# Redesigning a nanobody against a Dabb family protein

The target was a Dabb family protein from Actinomycetaceae.

Target sequence: MLRHVVMWKISADKLGSNAVREDVAERLSAELRALVGVVPGIIDLQAGPNCMNDEENWDFGLVVDFEDEEALRNYAVHPAHLEVVKQIRAVVSARVAVDFKF

Starting nanobody (both chains numbered sequentially): QVQLQESGGGLVQAGGSLRLSCTVSGRTLILTYLGWFRQAAGKGREFVAAMSWLTDSTYHTDSVKGRFTISKDSAKNTMYLQMNSLKPEDTAVYYCAHKRRLLLDFGEGAFDNWGQGTQVTVSS

Predicted starting complex, target first:
Amino acid sequence: MLRHVVMWKISADKLGSNAVREDVAERLSAELRALVGVVPGIIDLQAGPNCMNDEENWDFGLVVDFEDEEALRNYAVHPAHLEVVKQIRAVVSARVAVDFKF
Amino acid sequence: QVQLQESGGGLVQAGGSLRLSCTVSGRTLILTYLGWFRQAAGKGREFVAAMSWLTDSTYHTDSVKGRFTISKDSAKNTMYLQMNSLKPEDTAVYYCAHKRRLLLDFGEGAFDNWGQGTQVTVSS
């Protein structure tokens, strides 16, 4: 099994005056969760905004499990995933990730 | 709720141009799509074009590619459809529509809110 873990930091500069950081984090987390049943090969997916009041915490995150590397590669290039990533990239300042077998 | 108001329809000769506007009020448009559909007399609504409000990605049905351009003015919360080289078969009621899900499905059922429509008539 392969576990893909990602965290993002939202850039206030990219949101404009009408958008709230916490709402954007929730909306993007919901769009990530909606990939279940649309993108083949997702075994389990959890995504959500930061819920603890800590200035060092990032804004939202994803944990998704795959059978193997091929399933992760297919997910990475899937049109539904690419669209969500395009929206994420338009509002974030940073991304970190780790992929590990278990 | 999101409210949508179309304008700019009318009568135009074949080969002419028209620009439709869709003004949006209500919630923020970040993480949404706005689109145009049209309905000719006696037919179902068909997808014309859509754009992502945040990323400016655009999508057009094949029959209007190169002739129609979708765009926006973020300051006015307004989307446009520039229609060039109009043909009699472009005659329809044009609807503005709003979609909250990011899934790339531009079927009529994927859109959540609709305007009242504006008539475009292209004479030969």

All structures and effects described here are computed predictions and may not reflect real binding.

## Step 1: Threonine 28 to serine

With threonine 28 swapped for serine, the binder was predicted to bind about as well as the template, which stayed as it was. In the binder's CDR1 loop, Thr28 had grazed the target's Asn18. Serine sat more snugly against it, to no evident benefit.

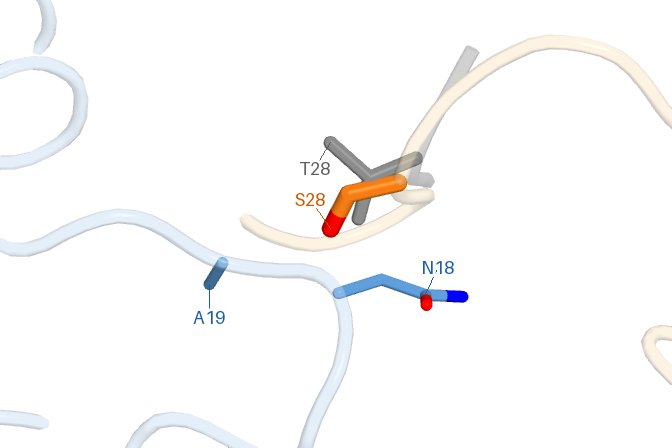
Threonine 28 to serine beside target Asn18 and Ala19, with the old side chain gray, the new one orange and target residues blue. Throughout, dashed lines are the polar contacts of just the one model drawn; the description keeps to bonds found in a majority of the models.

## Step 2: Leucine 104 to proline, alanine 110 to glycine

Within CDR3, changing leucine 104 to proline and alanine 110 to glycine increased predicted affinity, giving a new template. Proline rested against the target's Glu83 as leucine had, and neither residue at 110 made lasting target contact. The contacts don't explain the gain, though either change could have altered the loop's preferred shape.

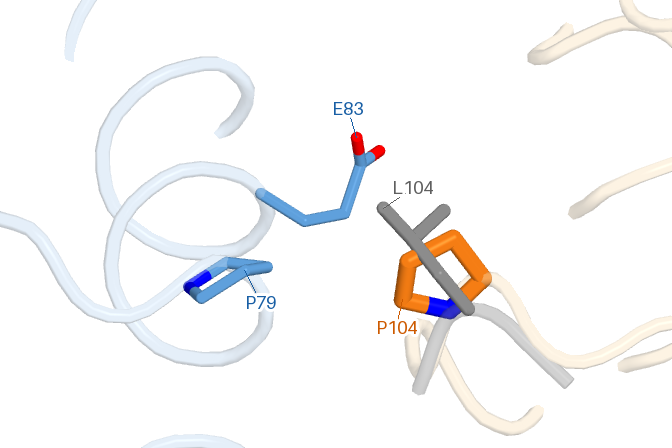
Leucine 104 to proline, with target Pro79 and Glu83.

## Step 3: Threonine 28 to tyrosine, threonine 55 to serine

Bearing threonine 28 to tyrosine and threonine 55 to serine, the binder was expected to bind far less strongly and could not be placed reliably. In the template, Thr28 hydrogen-bonded to the backbone of target Asn18, while CDR2's Thr55 leaned on target Lys86 and Gln87. Either tyrosine's bulk or the lost methyl group at 55 could have been responsible, and both changes were dropped.

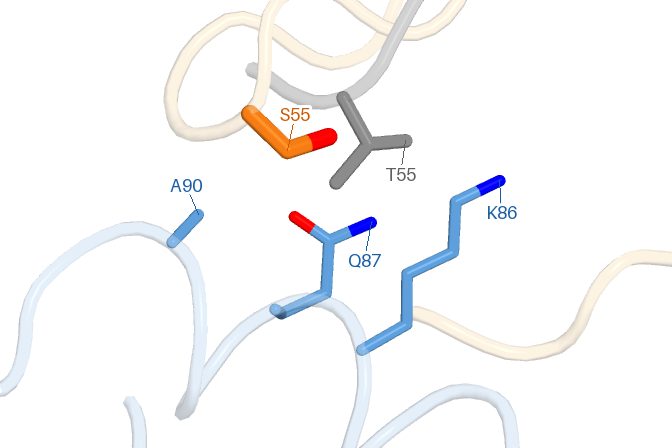
Threonine 55 to serine, with target Lys86, Gln87 and Ala90.

## Step 4: Tyrosine 59 to phenylalanine

Swapping tyrosine 59 for phenylalanine made a weaker predicted binder, so tyrosine stayed. Without the hydroxyl, this CDR2 residue lost its hydrogen bond to target Glu83 and only brushed it. The binder's Pro104 gained contact with target Pro79 and Ala80, while its Leu31 left target Val24. The cost may have come from this wider shift as much as from the missing bond.

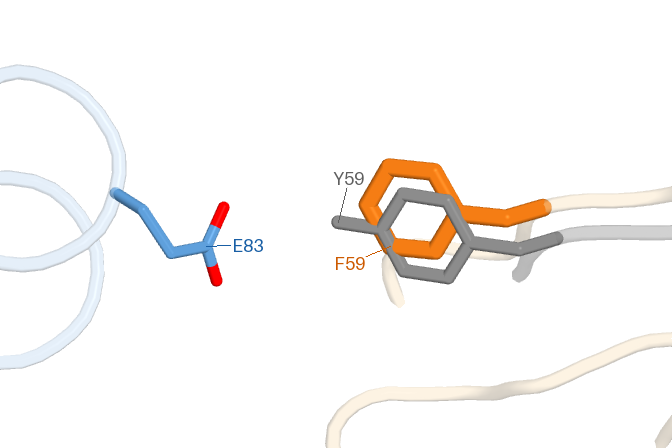
Tyrosine 59 to phenylalanine, with target Glu83.

## Step 5: Isoleucine 30 to valine, serine 57 to tyrosine

Changing isoleucine 30 to valine and serine 57 to tyrosine sharply decreased predicted affinity, leaving no trustworthy complex and the template unchanged. CDR1's Ile30 had lain against target Ala19, and CDR2's Ser57 had hydrogen-bonded to target Lys86. Valine has less reach and tyrosine needs much more room, but their effects could not be separated.

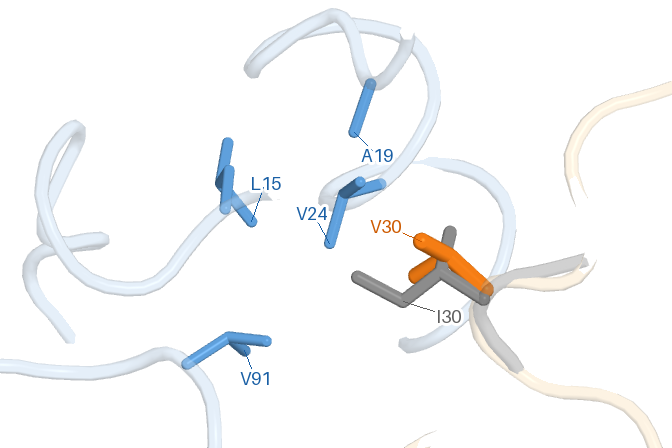
Isoleucine 30 to valine, with target Leu15, Ala19, Val24 and Val91.

## Step 6: Leucine 31 to isoleucine, leucine 102 to asparagine

Bearing leucine 31 to isoleucine and leucine 102 to asparagine, the binder was modelled as much weaker, with its position uncertain, and was set aside. CDR1's Leu31 had nestled among target Val24, Arg27, Leu28 and Gln87, with a backbone hydrogen bond to Arg27. CDR3's Leu102 had pressed against target Glu31 and Gln87, with a backbone hydrogen bond to Glu31. Moving the branch point at 31 or adding polarity at 102 could each have spoiled the fit.

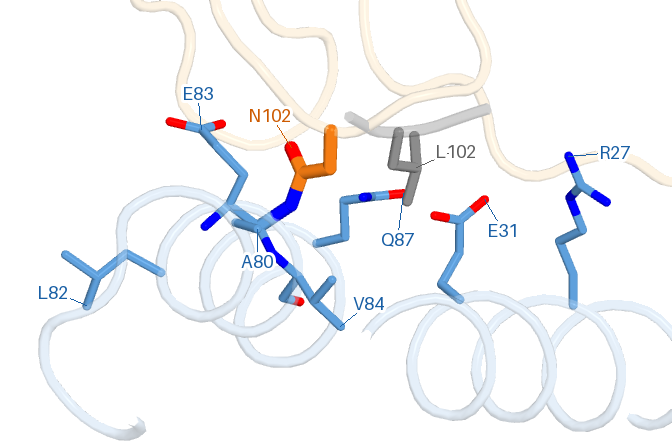
Leucine 102 to asparagine, with target residues including Glu31, Val84 and Gln87.

## Step 7: Leucine 31 to methionine

With leucine 31 swapped for methionine, the binder ended up far weaker in the prediction, and leucine was kept. No dependable binding geometry emerged. Methionine is also hydrophobic, but unbranched and more flexible, which suggested that the pocket by target Val24 and Leu28 depended on shape.

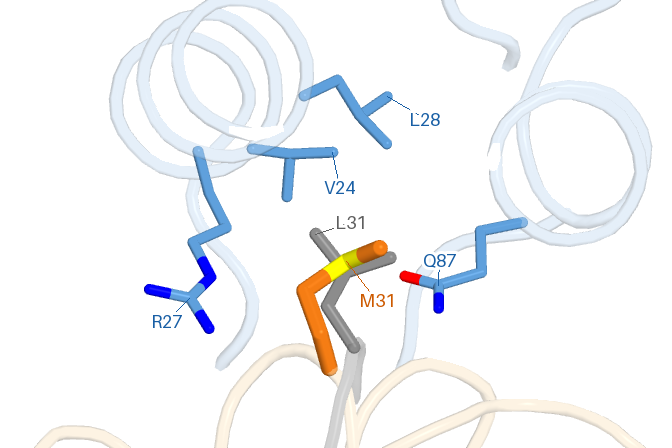
Leucine 31 to methionine, with target Val24, Arg27, Leu28 and Gln87.

## Step 8: Arginine 100 to tryptophan, arginine 101 to leucine

Within CDR3, changing arginine 100 to tryptophan and arginine 101 to leucine greatly decreased predicted affinity, and the pair was discarded with its docking unresolved. Arg100 had lain against target Arg27 despite their like charges, hydrogen-bonding through its backbone. Arg101 had formed a salt bridge with target Glu31. Losing that attraction may have outweighed any relief from repulsion.

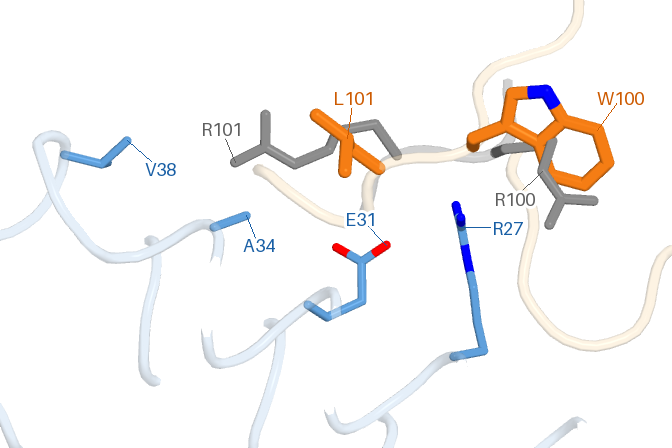
Arginine 100 to tryptophan and arginine 101 to leucine, with target Arg27, Glu31, Ala34 and Val38.

## Step 9: Serine 57 to asparagine

Bearing serine 57 to asparagine, the binder was expected to bind far less strongly, so serine remained. The model could not settle on a complex. Asparagine can also form hydrogen bonds, so the site beside target Lys86 probably needed serine's small size or precise geometry.

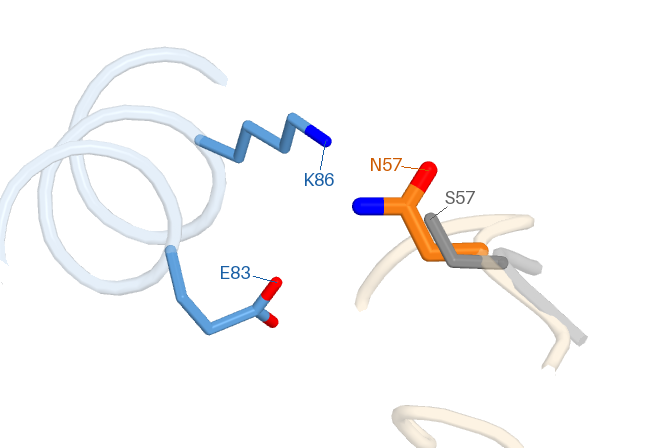
Serine 57 to asparagine, with target Glu83 and Lys86.

## Step 10: Serine 57 to lysine, leucine 102 to isoleucine

Swapping serine 57 for lysine and leucine 102 for isoleucine gave a much weaker predicted binder with no reliable placement, and neither was kept. Lysine brought a long, positive side chain toward target Lys86, while isoleucine reshaped the residue lying against target Glu31 and Gln87. Position 57 had already proved sensitive, so isoleucine's share was unknown.

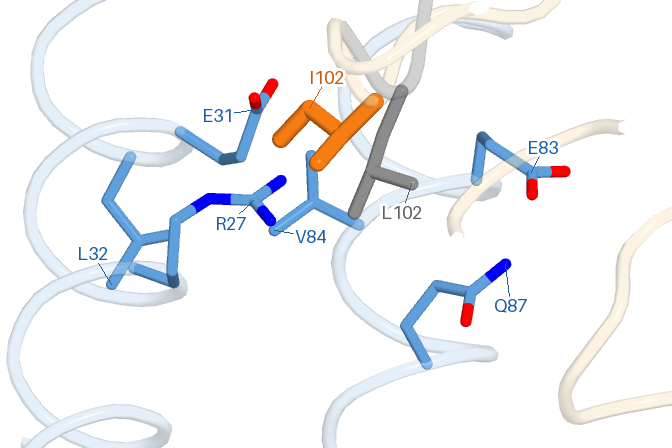
Leucine 102 to isoleucine, laid onto the earlier design's pose, with target residues including Glu31, Val84 and Gln87.

## Step 11: Arginine 101 to leucine

On its own, changing arginine 101 to leucine steeply decreased predicted affinity and left the complex uncertain, so arginine stayed. Leucine cannot form a salt bridge with target Glu31, the likely reason. This change alone could have accounted for step 8.

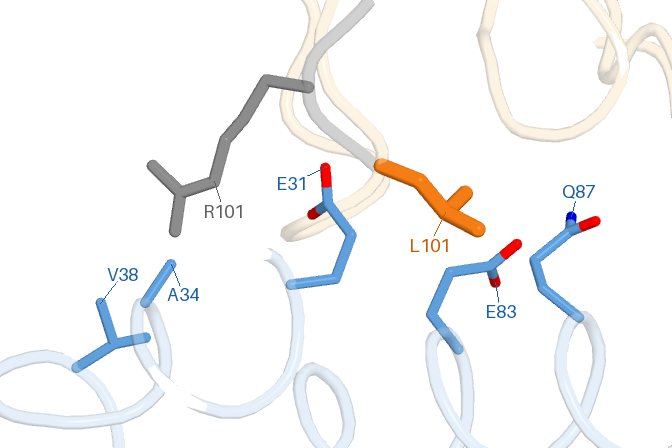
Arginine 101 to leucine, with target residues including Glu31, Ala34 and Val38.

## Step 12: Arginine 100 to asparagine, leucine 103 to glutamate

Bearing arginine 100 to asparagine and leucine 103 to glutamate, the binder was predicted to bind less strongly and did not replace the template. Asn100 kept the backbone hydrogen bond to target Arg27, but shed both the like charge and the close packing. Glu103 lost leucine's hold on target Ala80, a poor partner for a charge, and the binder's Leu31 slipped off target Gln87. Reduced packing from either change was a plausible cause.

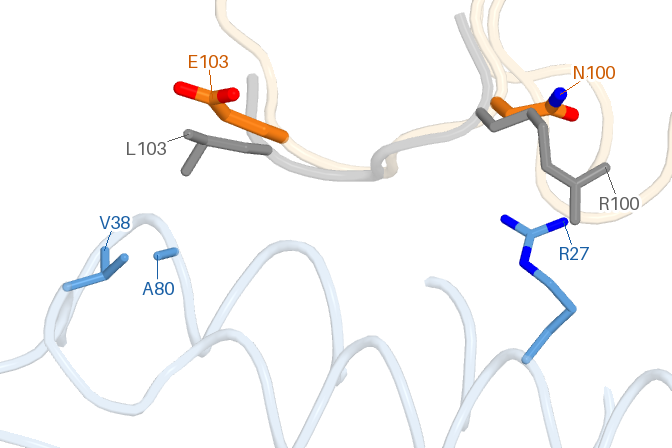
Arginine 100 to asparagine and leucine 103 to glutamate, with target Arg27, Val38 and Ala80.

## Step 13: Isoleucine 30 to phenylalanine, leucine 31 to aspartate

With isoleucine 30 swapped for phenylalanine and leucine 31 for aspartate, the predicted binder was far weaker, had no convincing placement and was dropped. Phenylalanine added bulk near target Ala19, while aspartate offered a charge to the hydrophobic Val24 and Leu28 of the target. Aspartate was the likelier culprit, though it was never tried alone.

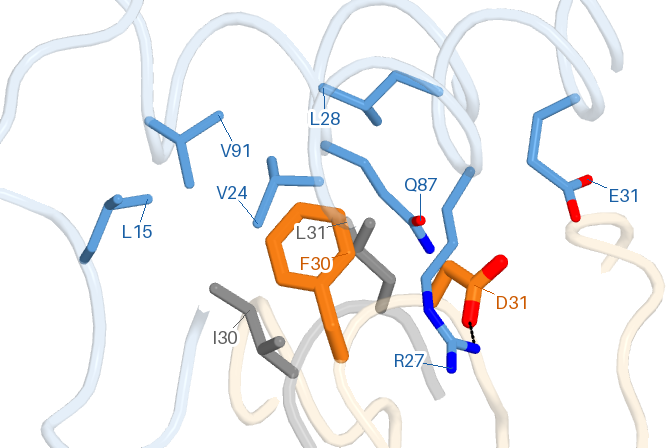
Isoleucine 30 to phenylalanine and leucine 31 to aspartate, with target residues including Leu15, Val24, Arg27 and Leu28.

## Step 14: Leucine 31 to phenylalanine

Within CDR1, changing leucine 31 to phenylalanine greatly decreased predicted affinity, and the template stood. The binding geometry was unresolved. Like methionine, the flat ring was hydrophobic but apparently a poor match for the space among target Val24, Arg27, Leu28 and Gln87.

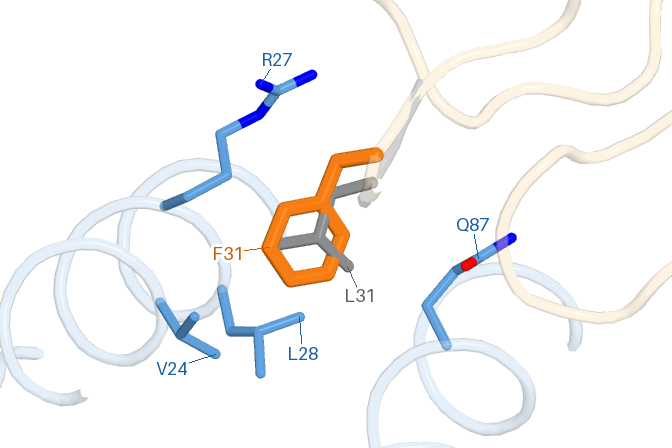
Leucine 31 to phenylalanine, with target Val24, Arg27, Leu28 and Gln87.

## Step 15: Threonine 28 to glutamate, tyrosine 59 to tryptophan

Bearing threonine 28 to glutamate and tyrosine 59 to tryptophan, the binder was predicted to bind more strongly and became the template. Glu28 gave up the hydrogen bond to target Asn18's backbone, only skimming Asn18 and Ala19. Trp59 likewise traded its hydrogen bond with target Glu83 for a light touch. These contacts explain no gain and credit neither change, but both bonds were evidently dispensable here.

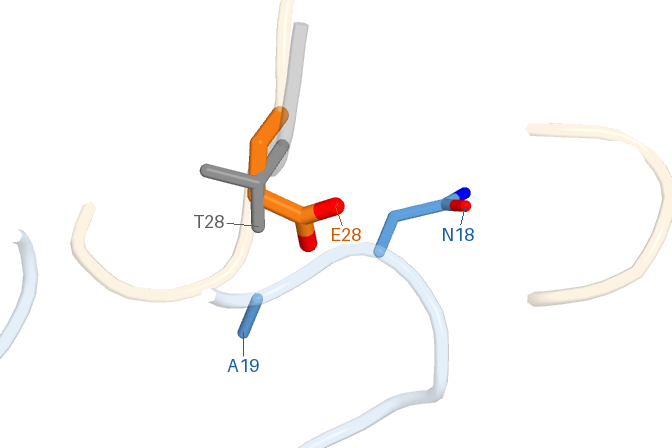
Threonine 28 to glutamate, with target Asn18 and Ala19.

## Step 16: Tryptophan 59 to isoleucine, arginine 101 to tyrosine

Swapping tryptophan 59 for isoleucine and arginine 101 for tyrosine produced a far weaker predicted binder that could not be docked with confidence and was discarded. Trp59 had only brushed target Glu83. Arg101 had both the salt bridge to target Glu31 and a hydrogen bond to target Ala34's backbone, making its removal the more probable cause.

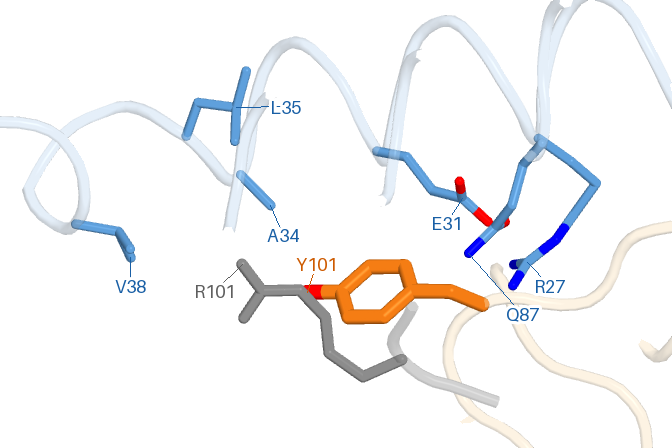
Arginine 101 to tyrosine, with target residues including Glu31, Ala34 and Val38.

## Step 17: Arginine 101 to asparagine

Changing arginine 101 to asparagine sharply decreased predicted affinity, so arginine was retained. Asparagine just grazed target Glu31, losing the salt bridge and the bond to target Ala34. A new contact between the binder's Leu103 and target Val38 did not compensate. Polarity without charge and reach seemed insufficient.

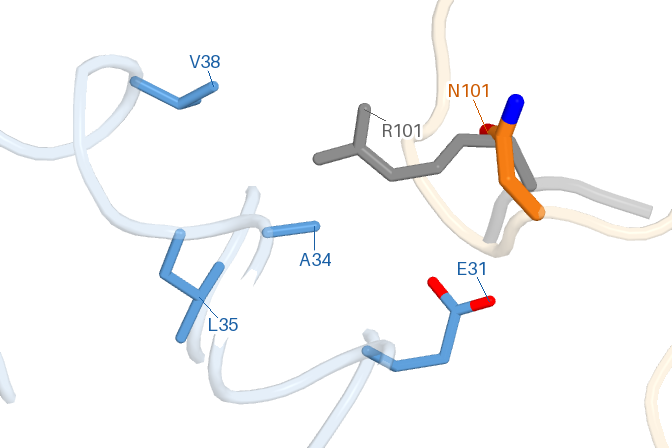
Arginine 101 to asparagine, with target Glu31, Ala34, Leu35 and Val38.

## Step 18: Isoleucine 30 to leucine

Bearing isoleucine 30 to leucine, the binder was expected to bind more strongly, and the change was kept. Isoleucine had sat firmly against target Leu15 and Ala19, whereas leucine touched them lightly and also reached target Val24 and Val91. The binder's Glu28 settled against target Asn18, and its Arg100 against target Arg27. Leucine may have let these residues seat better.

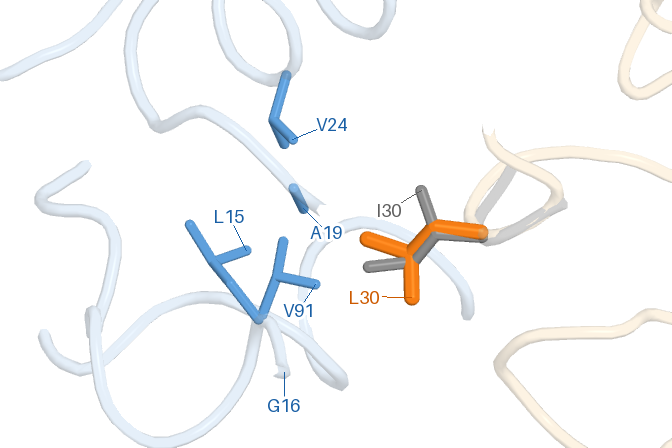
Isoleucine 30 to leucine, with target Leu15, Gly16, Ala19, Val24 and Val91.

## The resulting design

The best design came from step 18 and carried Glu28, Leu30, Trp59, Pro104 and Gly110. Its predicted binding was far stronger than the starting nanobody's, although confidence in the modelled interface was only moderate.

Final sequence: QVQLQESGGGLVQAGGSLRLSCTVSGRELLLTYLGWFRQAAGKGREFVAAMSWLTDSTWHTDSVKGRFTISKDSAKNTMYLQMNSLKPEDTAVYYCAHKRRLLPDFGEGGFDNWGQGTQVTVSS

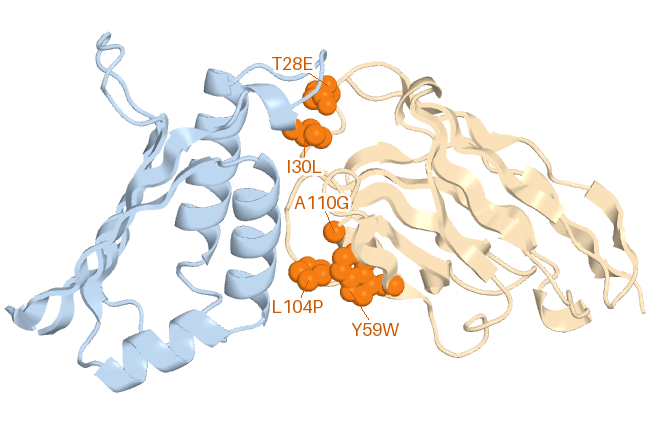
The final complex, with the target pale blue, the binder pale orange and side chains that differ from the start as orange spheres.

## What this target wants

The predictions favored keeping the binder's Leu31 in the pocket by target Val24, Arg27 and Leu28, its long, positive Arg101 against target Glu31, and its small Ser57 bonded to target Lys86. Every replacement tried at these positions came with a large predicted loss.

Supporting binder residues were never changed alone, so their requirements were less certain. Arg100 lay against target Arg27, Thr55 against target Lys86 and Gln87, and the hydrophobic Leu102 and Leu103 against target Glu31 and Ala80, respectively. The binder's Tyr33 and Ser52, hydrogen-bonded to target Glu83 and Gln87, went untested, as did its Leu54 beside target Ala90 and Val91.

Predicted gains came around this core, from leucine at binder position 30, Glu28 paired with Trp59, and Pro104 paired with Gly110. The predictions argued against phenylalanine at 59 and, above all, against reshaping Leu31, enlarging Ser57 or removing the charge at 101.